The target is a PIN domain nucleic acid-binding protein from Halobacteria.

Target sequence: MRTKYIADTGVFVRCGGPTAEKYQQLRRAVRQADVSLLIPKRVYLELGGEPDDEPYPSSTIPWQEGIEEGWIVVADELKYSNPLVSGIMDATRRYIANDTDRSEDHIEKADTALVGLAAQLLETGNAEQIVLLTTDKPAGRAAETLLPEYGFADQLQYQYVSEEYLEQVTATEFSHYCCSSSQ

Starting minibinder sequence: SEEEAEELLYRLLQRYPGDDEEAQAEFIRILKEEGYDESQAEFLYEILYHRLRRRERRRGRRRRRRRRQ

In silico complex, binder last:
């Protein structure tokens, strides 16, 4: 069963960079589970990644070693011409705006990119299950609400990444050898 | 929020022109008052500083292209 783990910018900010114990705890857990954390291209740019003319971040990017070690992976560009992707991203923007009493203009592109990436991976068959790791509860609620409406019922769960989660995270959080949808 | 933190850093860099170390120290101090620990504030400074410098390079290029039409 193919489970993909998507992380937002806030996860890495809450970790506090490579010298912080929370970062190393997450790194150890992900590596011991032999998986990767996918980040949308928008999140990569927010974390200081360079656009396409430099395919890997410079040594000044604090988490570059995670990309080099392979436990952090930058996902392929979202295909905005795909009506599923653009549609669910627009729906996510409206959902978060309504959920937080904010204007849609104030909803960050990175927040909608998380849900768009999940939908794209599920539609193309690159994932059968998604775990969304986020510090943004409205984005998590949007994903849980909207993905079933777009035909992906029971194929996404979100994990809120609190300080306590990072202090206790182990490889068991990333076990994917069991798949209920494969039956 | 990251938007609020980015606006703060932009303002501090304007307040301390040519003195990025002072802007960074003040940024970290303010974020620690808001509940961030030092490593979180340092990390956020680094990604936001890089983001702001990248945007300024891009704006300069777009403005020069428009004026040369």
């Amino acid at each position: 069963m193919r489970t993909k783990y998507i992380a937002d910018t806030g996860v890495f900010v809450r970790c506090g960079g490579p010298t912080a114990e929370k970062y190393q705890q997450l790194r150890r857990a992900v590596r011991q589970a032999d998986v990767s954390l996918l980040i949308p291209k928008r999140v990569y740019l927010e974390l200081g990644g360079e656009p396409d003319d430099e395919p890997y971040p410079s040594s000044t990017i604090p988490w570059q070693e995670g990309i080099e070690e392979g436990w952090i992976v930058v996902a392929d560009e979202l295909k905005y011409s795909n009506p599923l992707v653009s549609g669910i991203m627009d729906a996510t923007r409206r959902y978060i705006a309504n959920d937080t009493d904010r204007s849609e203009d104030h909803i960050e592109k990175a927040d909608t990119a998380l849900v768009g990436l999940a939908a794209q991976l599920l539609e193309t068959g690159n994932a059968e299950q998604i775990v969304l790791l986020t510090t943004d509860k409205p984005a998590g609620r949007a994903a849980e609400t909207l993905l079933p409406e777009y035909g992906f019922a029971d194929q996404l769960q979100y994990q809120y990444v609190s300080e306590e989660y990072l202090e206790q995270v182990t490889a068991t959080e990333f076990s994917h050898y069991c798949c209920s949808s494969s039956q | 929020s990251e938007e609020e933190a980015e606006e703060l850093l932009y303002r501090l860099l304007q307040r301390y022109p040519g003195d990025d170390e002072e802007a960074q120290a003040e940024f970290i101090r303010i974020l620690k008052e808001e509940g961030y620990d030092e490593s979180q504030a340092e990390f956020l400074y680094e990604i936001l500083y890089h983001r702001l410098r990248r945007r300024e390079r891009r704006r300069g290029r777009r403005r020069r292209r428009r004026r040369r039409q």

All structures and outcomes here are computed predictions, not laboratory measurements.

Does the binder mutation Gln40Glu weaken predicted binding?

Yes, it does. In the starting design, Gln40 on helix 3 hydrogen-bonds to the target's Arg14 backbone and to Glu163. The variant has no reliable pose and is dropped. Glutamate cannot donate hydrogen bonds as the amide does, and it probably repels Glu163.

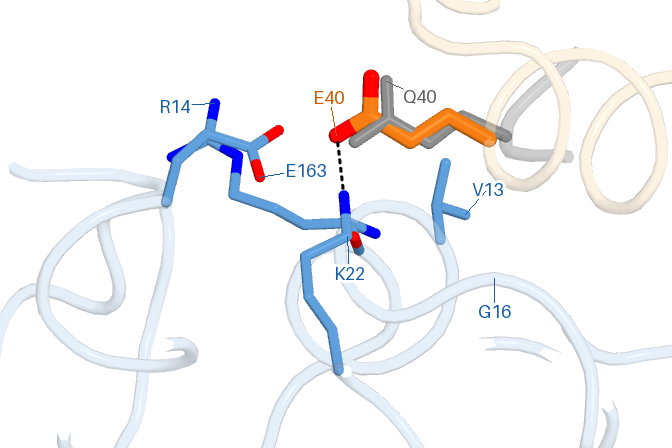
Gln40Glu, with the old side chain gray, the new one orange, and target residues including Arg14 and Glu163 blue. Dashes in these pictures mark polar contacts in a single prediction; a bond that most other predictions lack is treated as absent in the text.

How should Arg51His rank against the best design so far?

About level in predicted binding, so arginine stays. Arg51, on helix 3, rests against target Glu46 and hydrogen-bonds to its backbone, whereas histidine only grazes target Leu45. Binder Ser39 also loses touch with target Gly16. These contacts seem dispensable here.

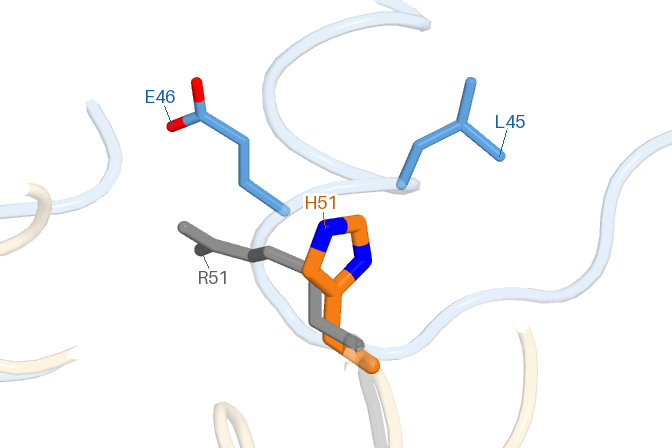
Arg51His beside target Leu45 and Glu46.

Could you tell me whether Glu38Gln tends to improve or spoil binding?

It improves predicted binding greatly and is kept. Neither side chain at this helix 3 position touches the target steadily, though binder His50 gains packing on target Ile61. The contacts hardly explain so large a gain, but shedding a negative charge may suit this acidic target.

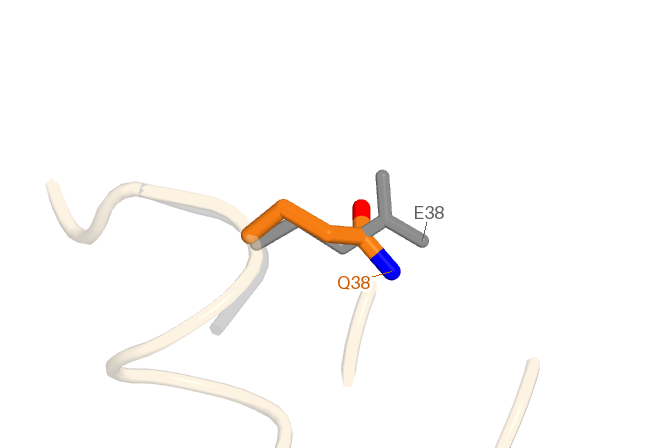
Glu38Gln, with no target residue close enough to draw.

Does Glu2Tyr/Ser39Tyr/His50Arg weaken predicted binding?

Yes, severely, and the set is discarded. Glu2, on helix 1, sits near the like charge of target Glu46. On helix 3, Ser39 lies against target Gly16, while His50 packs on target Gly48 and Ile61 and hydrogen-bonds to Ser59 and the Thr60 backbone. The variant cannot be placed confidently. Larger residues may crowd these sites, but no single mutation can be blamed.

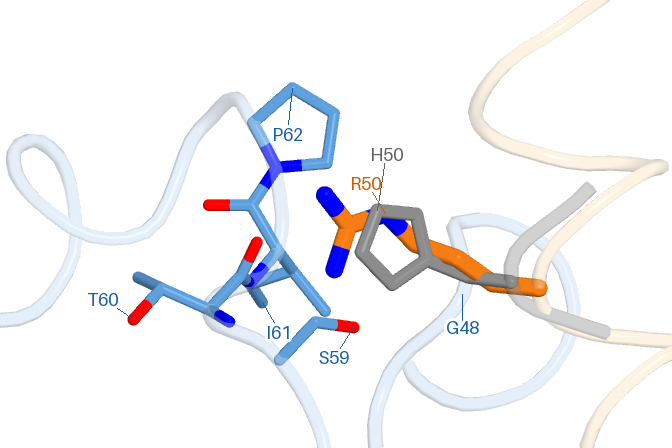
His50Arg laid onto the earlier design's pose, near target Gly48, Ser59, Thr60 and Ile61.

Where does Ile47Asn/His50Tyr/Arg54Ile rank against the best design so far?

Far below it in predicted binding, so it is dropped. Along helix 3, Ile47 normally meets target Leu47, His50 meets the target loops around Gly48 and Ile61, and Arg54 touches target Pro51 and hydrogen-bonds to the Gly49 backbone. No dependable pose emerges for the variant. Making a hydrophobic contact polar and removing a hydrogen bond donor could both contribute.

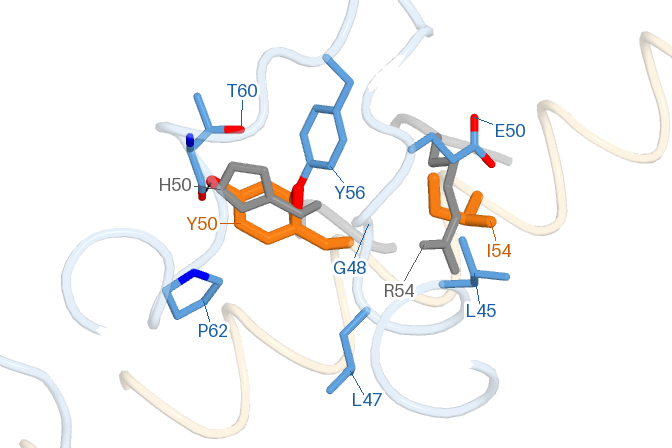
His50Tyr and Arg54Ile, with target residues including Leu47, Gly48, Glu50 and Thr60.

Is Tyr36Trp/Leu44Phe/Ile47Leu likely to improve binding or spoil it?

It is predicted to spoil it badly and is not kept. The binder's loop residue Tyr36 brushes target Val13, and on helix 3, Leu44 and Ile47 pack against target Val13 and Leu47 respectively. The replacements remain hydrophobic, yet the pose becomes uncertain, suggesting that size and shape matter on this patch.

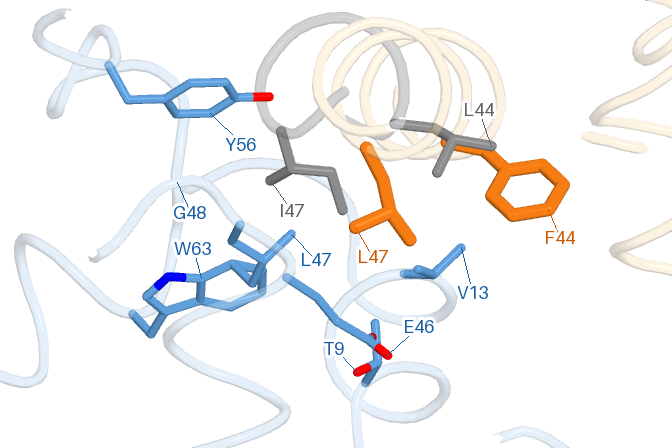
Ile47Leu and Leu44Phe near target Thr9, Val13, Leu47 and Trp63.

Does Ser39Asp weaken binding?

No, it is predicted to strengthen it, and it carries forward. At this helix 3 position, aspartate retains serine's contact with target Gly16 and also reaches Ala20, although binder His50 lets go of target Gly48. The added packing may explain the gain.

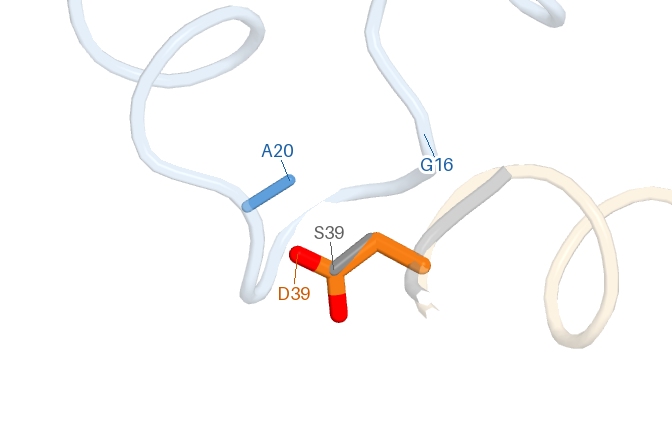
Ser39Asp beside target Gly16 and Ala20.

How should Arg51Lys rank against the best design so far?

Below it in modelled binding, so arginine survives this round. Lysine lies against target Glu46 and Gly48 but lacks arginine's hydrogen bond to the Glu46 backbone. Binder Arg54 also loses its bond to the target's Leu45 backbone, and binder Arg58 its salt bridge with target Asp53. Since histidine gives up the Glu46 bond at no clear cost, these other losses may matter more.

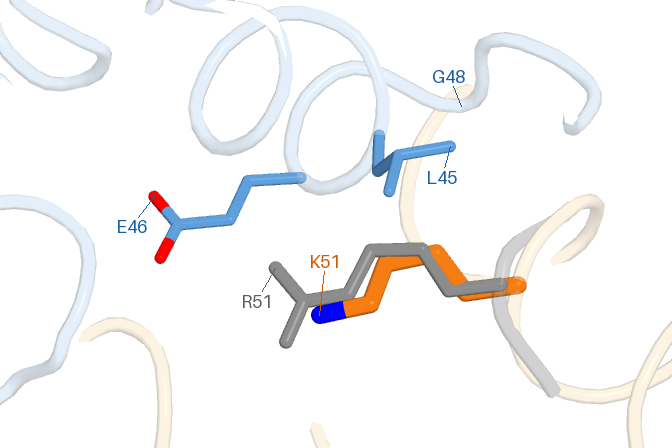
Arg51Lys with target Leu45, Glu46 and Gly48.

Would you expect Gln40Arg to help or harm binding?

The prediction is great harm, so glutamine stays. Gln40 fits against target Arg14 and hydrogen-bonds to its backbone and to Glu163. Arginine yields no trustworthy pose, despite a charge that complements Glu163. With glutamate also failing, the site seems to need the size and hydrogen bonding of a neutral amide.

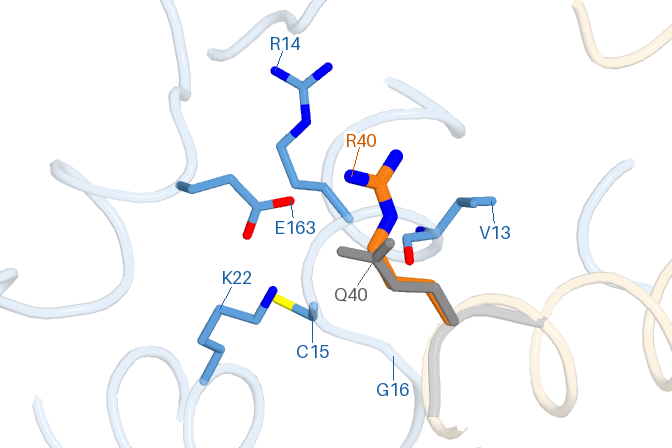
Gln40Arg laid onto the earlier design's pose, near target Arg14, Lys22 and Glu163.

Does Glu2Tyr/Ala5Leu/Arg51Lys weaken binding?

No, predicted binding strengthens, and all three mutations are kept. Tyr2 retains glutamate's contact with target Thr9, adds Val13 and removes a like charge near target Glu46. Position 5, also on helix 1, has no steady target contact before or after. Lys51 trades arginine's Glu46 contacts for packing on target Gly48 and a hydrogen bond to the Leu45 backbone. Binder Arg54 shifts its backbone bond from target Leu45 to Gly48 and replaces binder Arg57 in pairing with target Glu50. Arg51Lys alone fares worse, so the helix 1 pair probably supplies the benefit, though their shares are unknown.

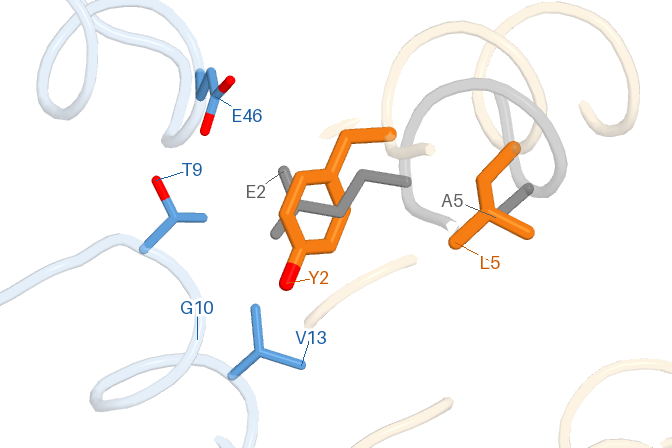
Glu2Tyr and Ala5Leu, with target Thr9, Gly10, Val13 and Glu46.

Where does Ile47Met/Arg54Met/Arg61His stand against the best design so far?

Below it in predicted binding, and it is set aside. On helix 3, Met47 keeps target Leu47 but loses Pro62. Met54 touches target Glu50 and Pro51 without arginine's Glu50 salt bridge or its bonds to the Gly48 and Gly49 backbone. His61 still meets target Tyr56 but loses the Glu54 salt bridge. New contacts elsewhere apparently cannot offset these losses.

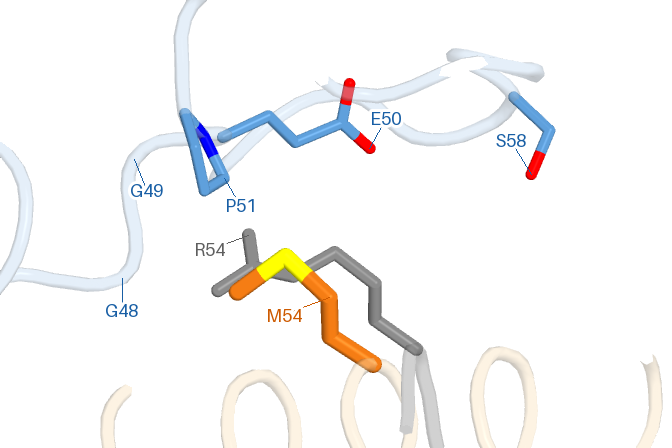
Arg54Met near target Gly48, Gly49, Glu50 and Pro51.

Could you say whether Glu33Ala improves or spoils predicted binding?

It seems to do neither and is not adopted. This helix 2 position has no lasting target contact with either side chain, which probably explains its tolerance, although binder Arg61 slips off target Tyr56.

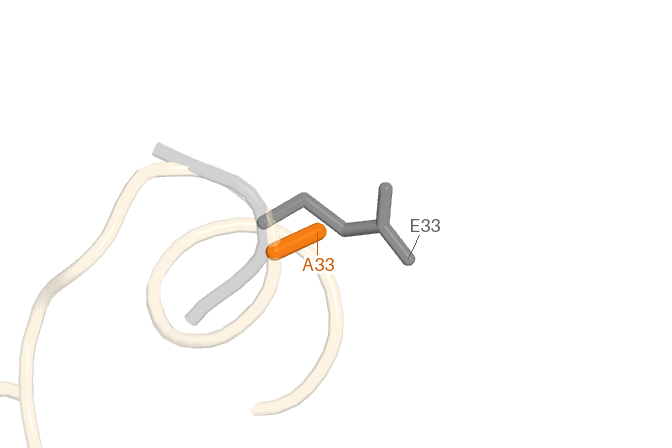
Glu33Ala, with no target residue near enough to show.

Does Arg55Glu weaken binding?

No, predicted binding looks unaffected, and arginine stays. Although position 55 is on helix 3, neither residue engages the target steadily. Tolerating this charge reversal suggests that where a charge sits matters more than the binder's net charge.

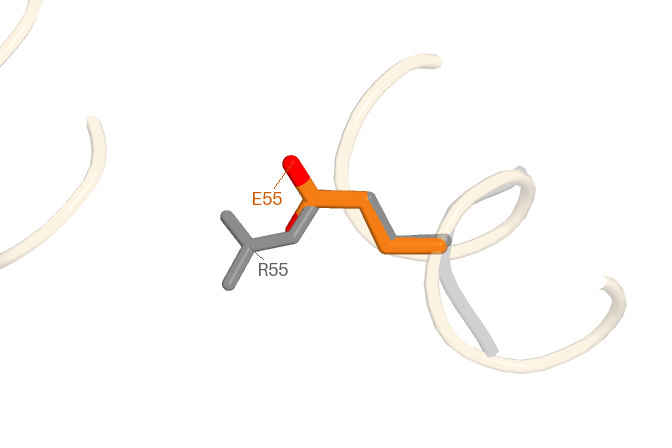
Arg55Glu, with no target residue within drawing range.

How should Phe43His/His50Tyr/Arg61Gln rank against the best design so far?

Far below it in computed binding, so these helix 3 mutations are rejected. Phe43 nestles among target Phe12, Val13, Gly16, Gly17, Pro18 and Trp63. The variant docks differently, with His43 against target Tyr56 and Thr60. Position 50 loses target Gly48, Ile61 and Pro62, and position 61 loses Glu54 and Tyr56. Removal of a hydrophobic anchor is a plausible cause, though this round does not isolate it.

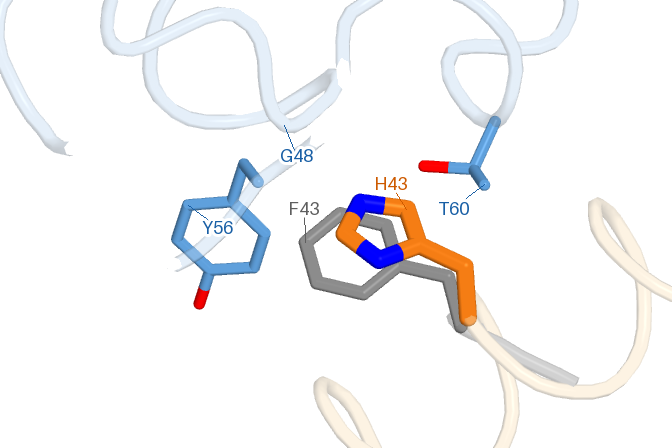
Phe43His, with the old binder laid onto the new pose, near target Gly48, Tyr56 and Thr60.

Does Ser1Gly/Tyr49Ser/Lys51Gly tend to improve binding or spoil it?

Apparently neither, by prediction, so the design is unchanged. At the binder's N-terminus, Gly1 makes a backbone hydrogen bond to target Glu108, which serine only skims. Position 49 on helix 3 has no steady target contact either way, and Gly51 gives up target Leu45 and Gly48. Gains elsewhere, including a salt bridge from binder Arg57 to target Glu50, may compensate.

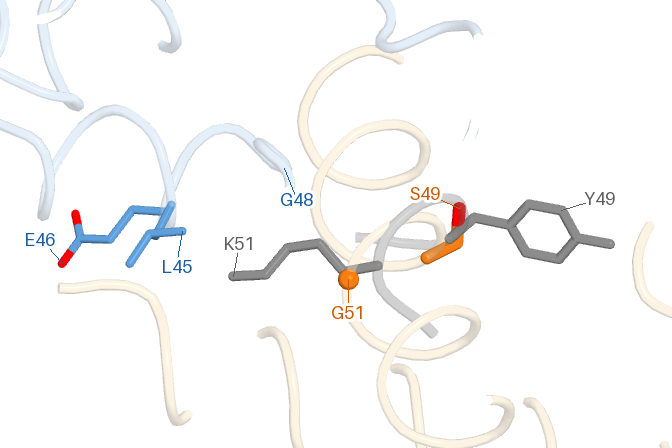
Lys51Gly and Tyr49Ser, with target Leu45, Glu46 and Gly48.

Does Asp39Glu/Gln40Gly/Glu46Pro weaken predicted binding?

Yes, sharply, and it is discarded. Beforehand, binder Asp39 touches target Gly16 and Ala20, Gln40 bonds to target Arg14 and Glu163, and binder Glu46 rests on target Pro62. Afterwards, no convincing pose is found. Glycine removes the amide, and both glycine and proline may destabilize helix 3, but their effects cannot be separated.

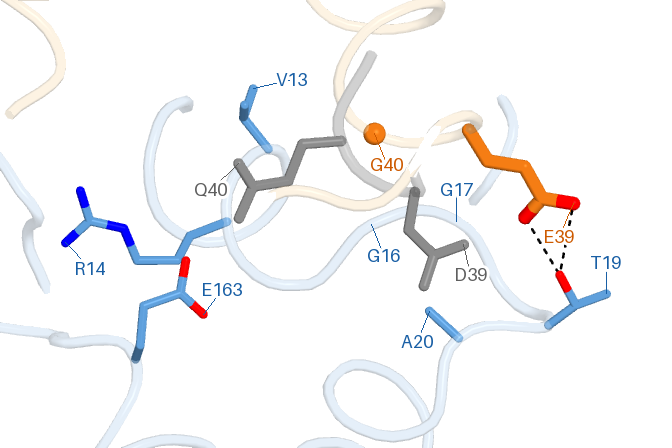
Gln40Gly and Asp39Glu near target Arg14, Gly16, Ala20 and Glu163.

How does Lys51Tyr rank against the best design so far?

Below it in predicted binding, so lysine stays. Tyrosine makes only glancing contact with target Leu45, losing lysine's backbone bond there and its packing on Gly48. Binder Tyr2 shifts from target Val13 to Glu46, and binder Arg61 leaves target Tyr56. As variants with histidine or glycine here hold level, the bulkier ring may be disturbing other contacts.

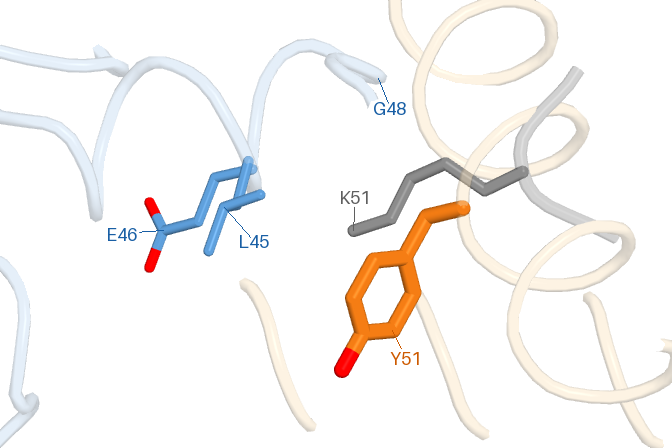
Lys51Tyr beside target Leu45, Glu46 and Gly48.

Which design is best overall?

It carries Glu2Tyr/Ala5Leu/Glu38Gln/Ser39Asp/Arg51Lys and is predicted to bind far better than the start, with a confidently modelled interface.

Its sequence: SYEELEELLYRLLQRYPGDDEEAQAEFIRILKEEGYDQDQAEFLYEILYHKLRRRERRRGRRRRRRRRQ

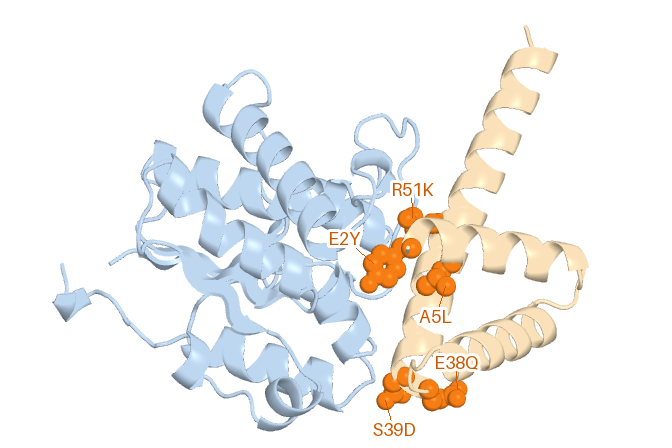
The whole final complex, with the target pale blue, the binder pale orange, and side chains that differ from the start as orange spheres.

What does this target want from a binder?

The predictions favor an interface carried by helix 3. Binder Gln40 offers a neutral amide to target Arg14 and Glu163, while hydrophobic Phe43, Leu44 and Ile47 cover the target patch around Val13, Leu47 and Trp63. Further along, binder His50 fits against target Ile61 and Pro62, and binder Arg54, Arg58 and Arg61 pair with the target's acidic loop at Glu50, Asp53 and Glu54. Neutral Gln38, compact Asp39, and Tyr2 together with Leu5 and Lys51 are also favored in the binder, while positions 33 and 55 tolerate the changes tried.

The predictions argue against charge at binder position 40 and tyrosine at 51. Combined mutations also warn, less specifically, against reshaping the hydrophobic residues or making them polar, replacing His50, removing the salt-bridging arginines, or putting proline into helix 3.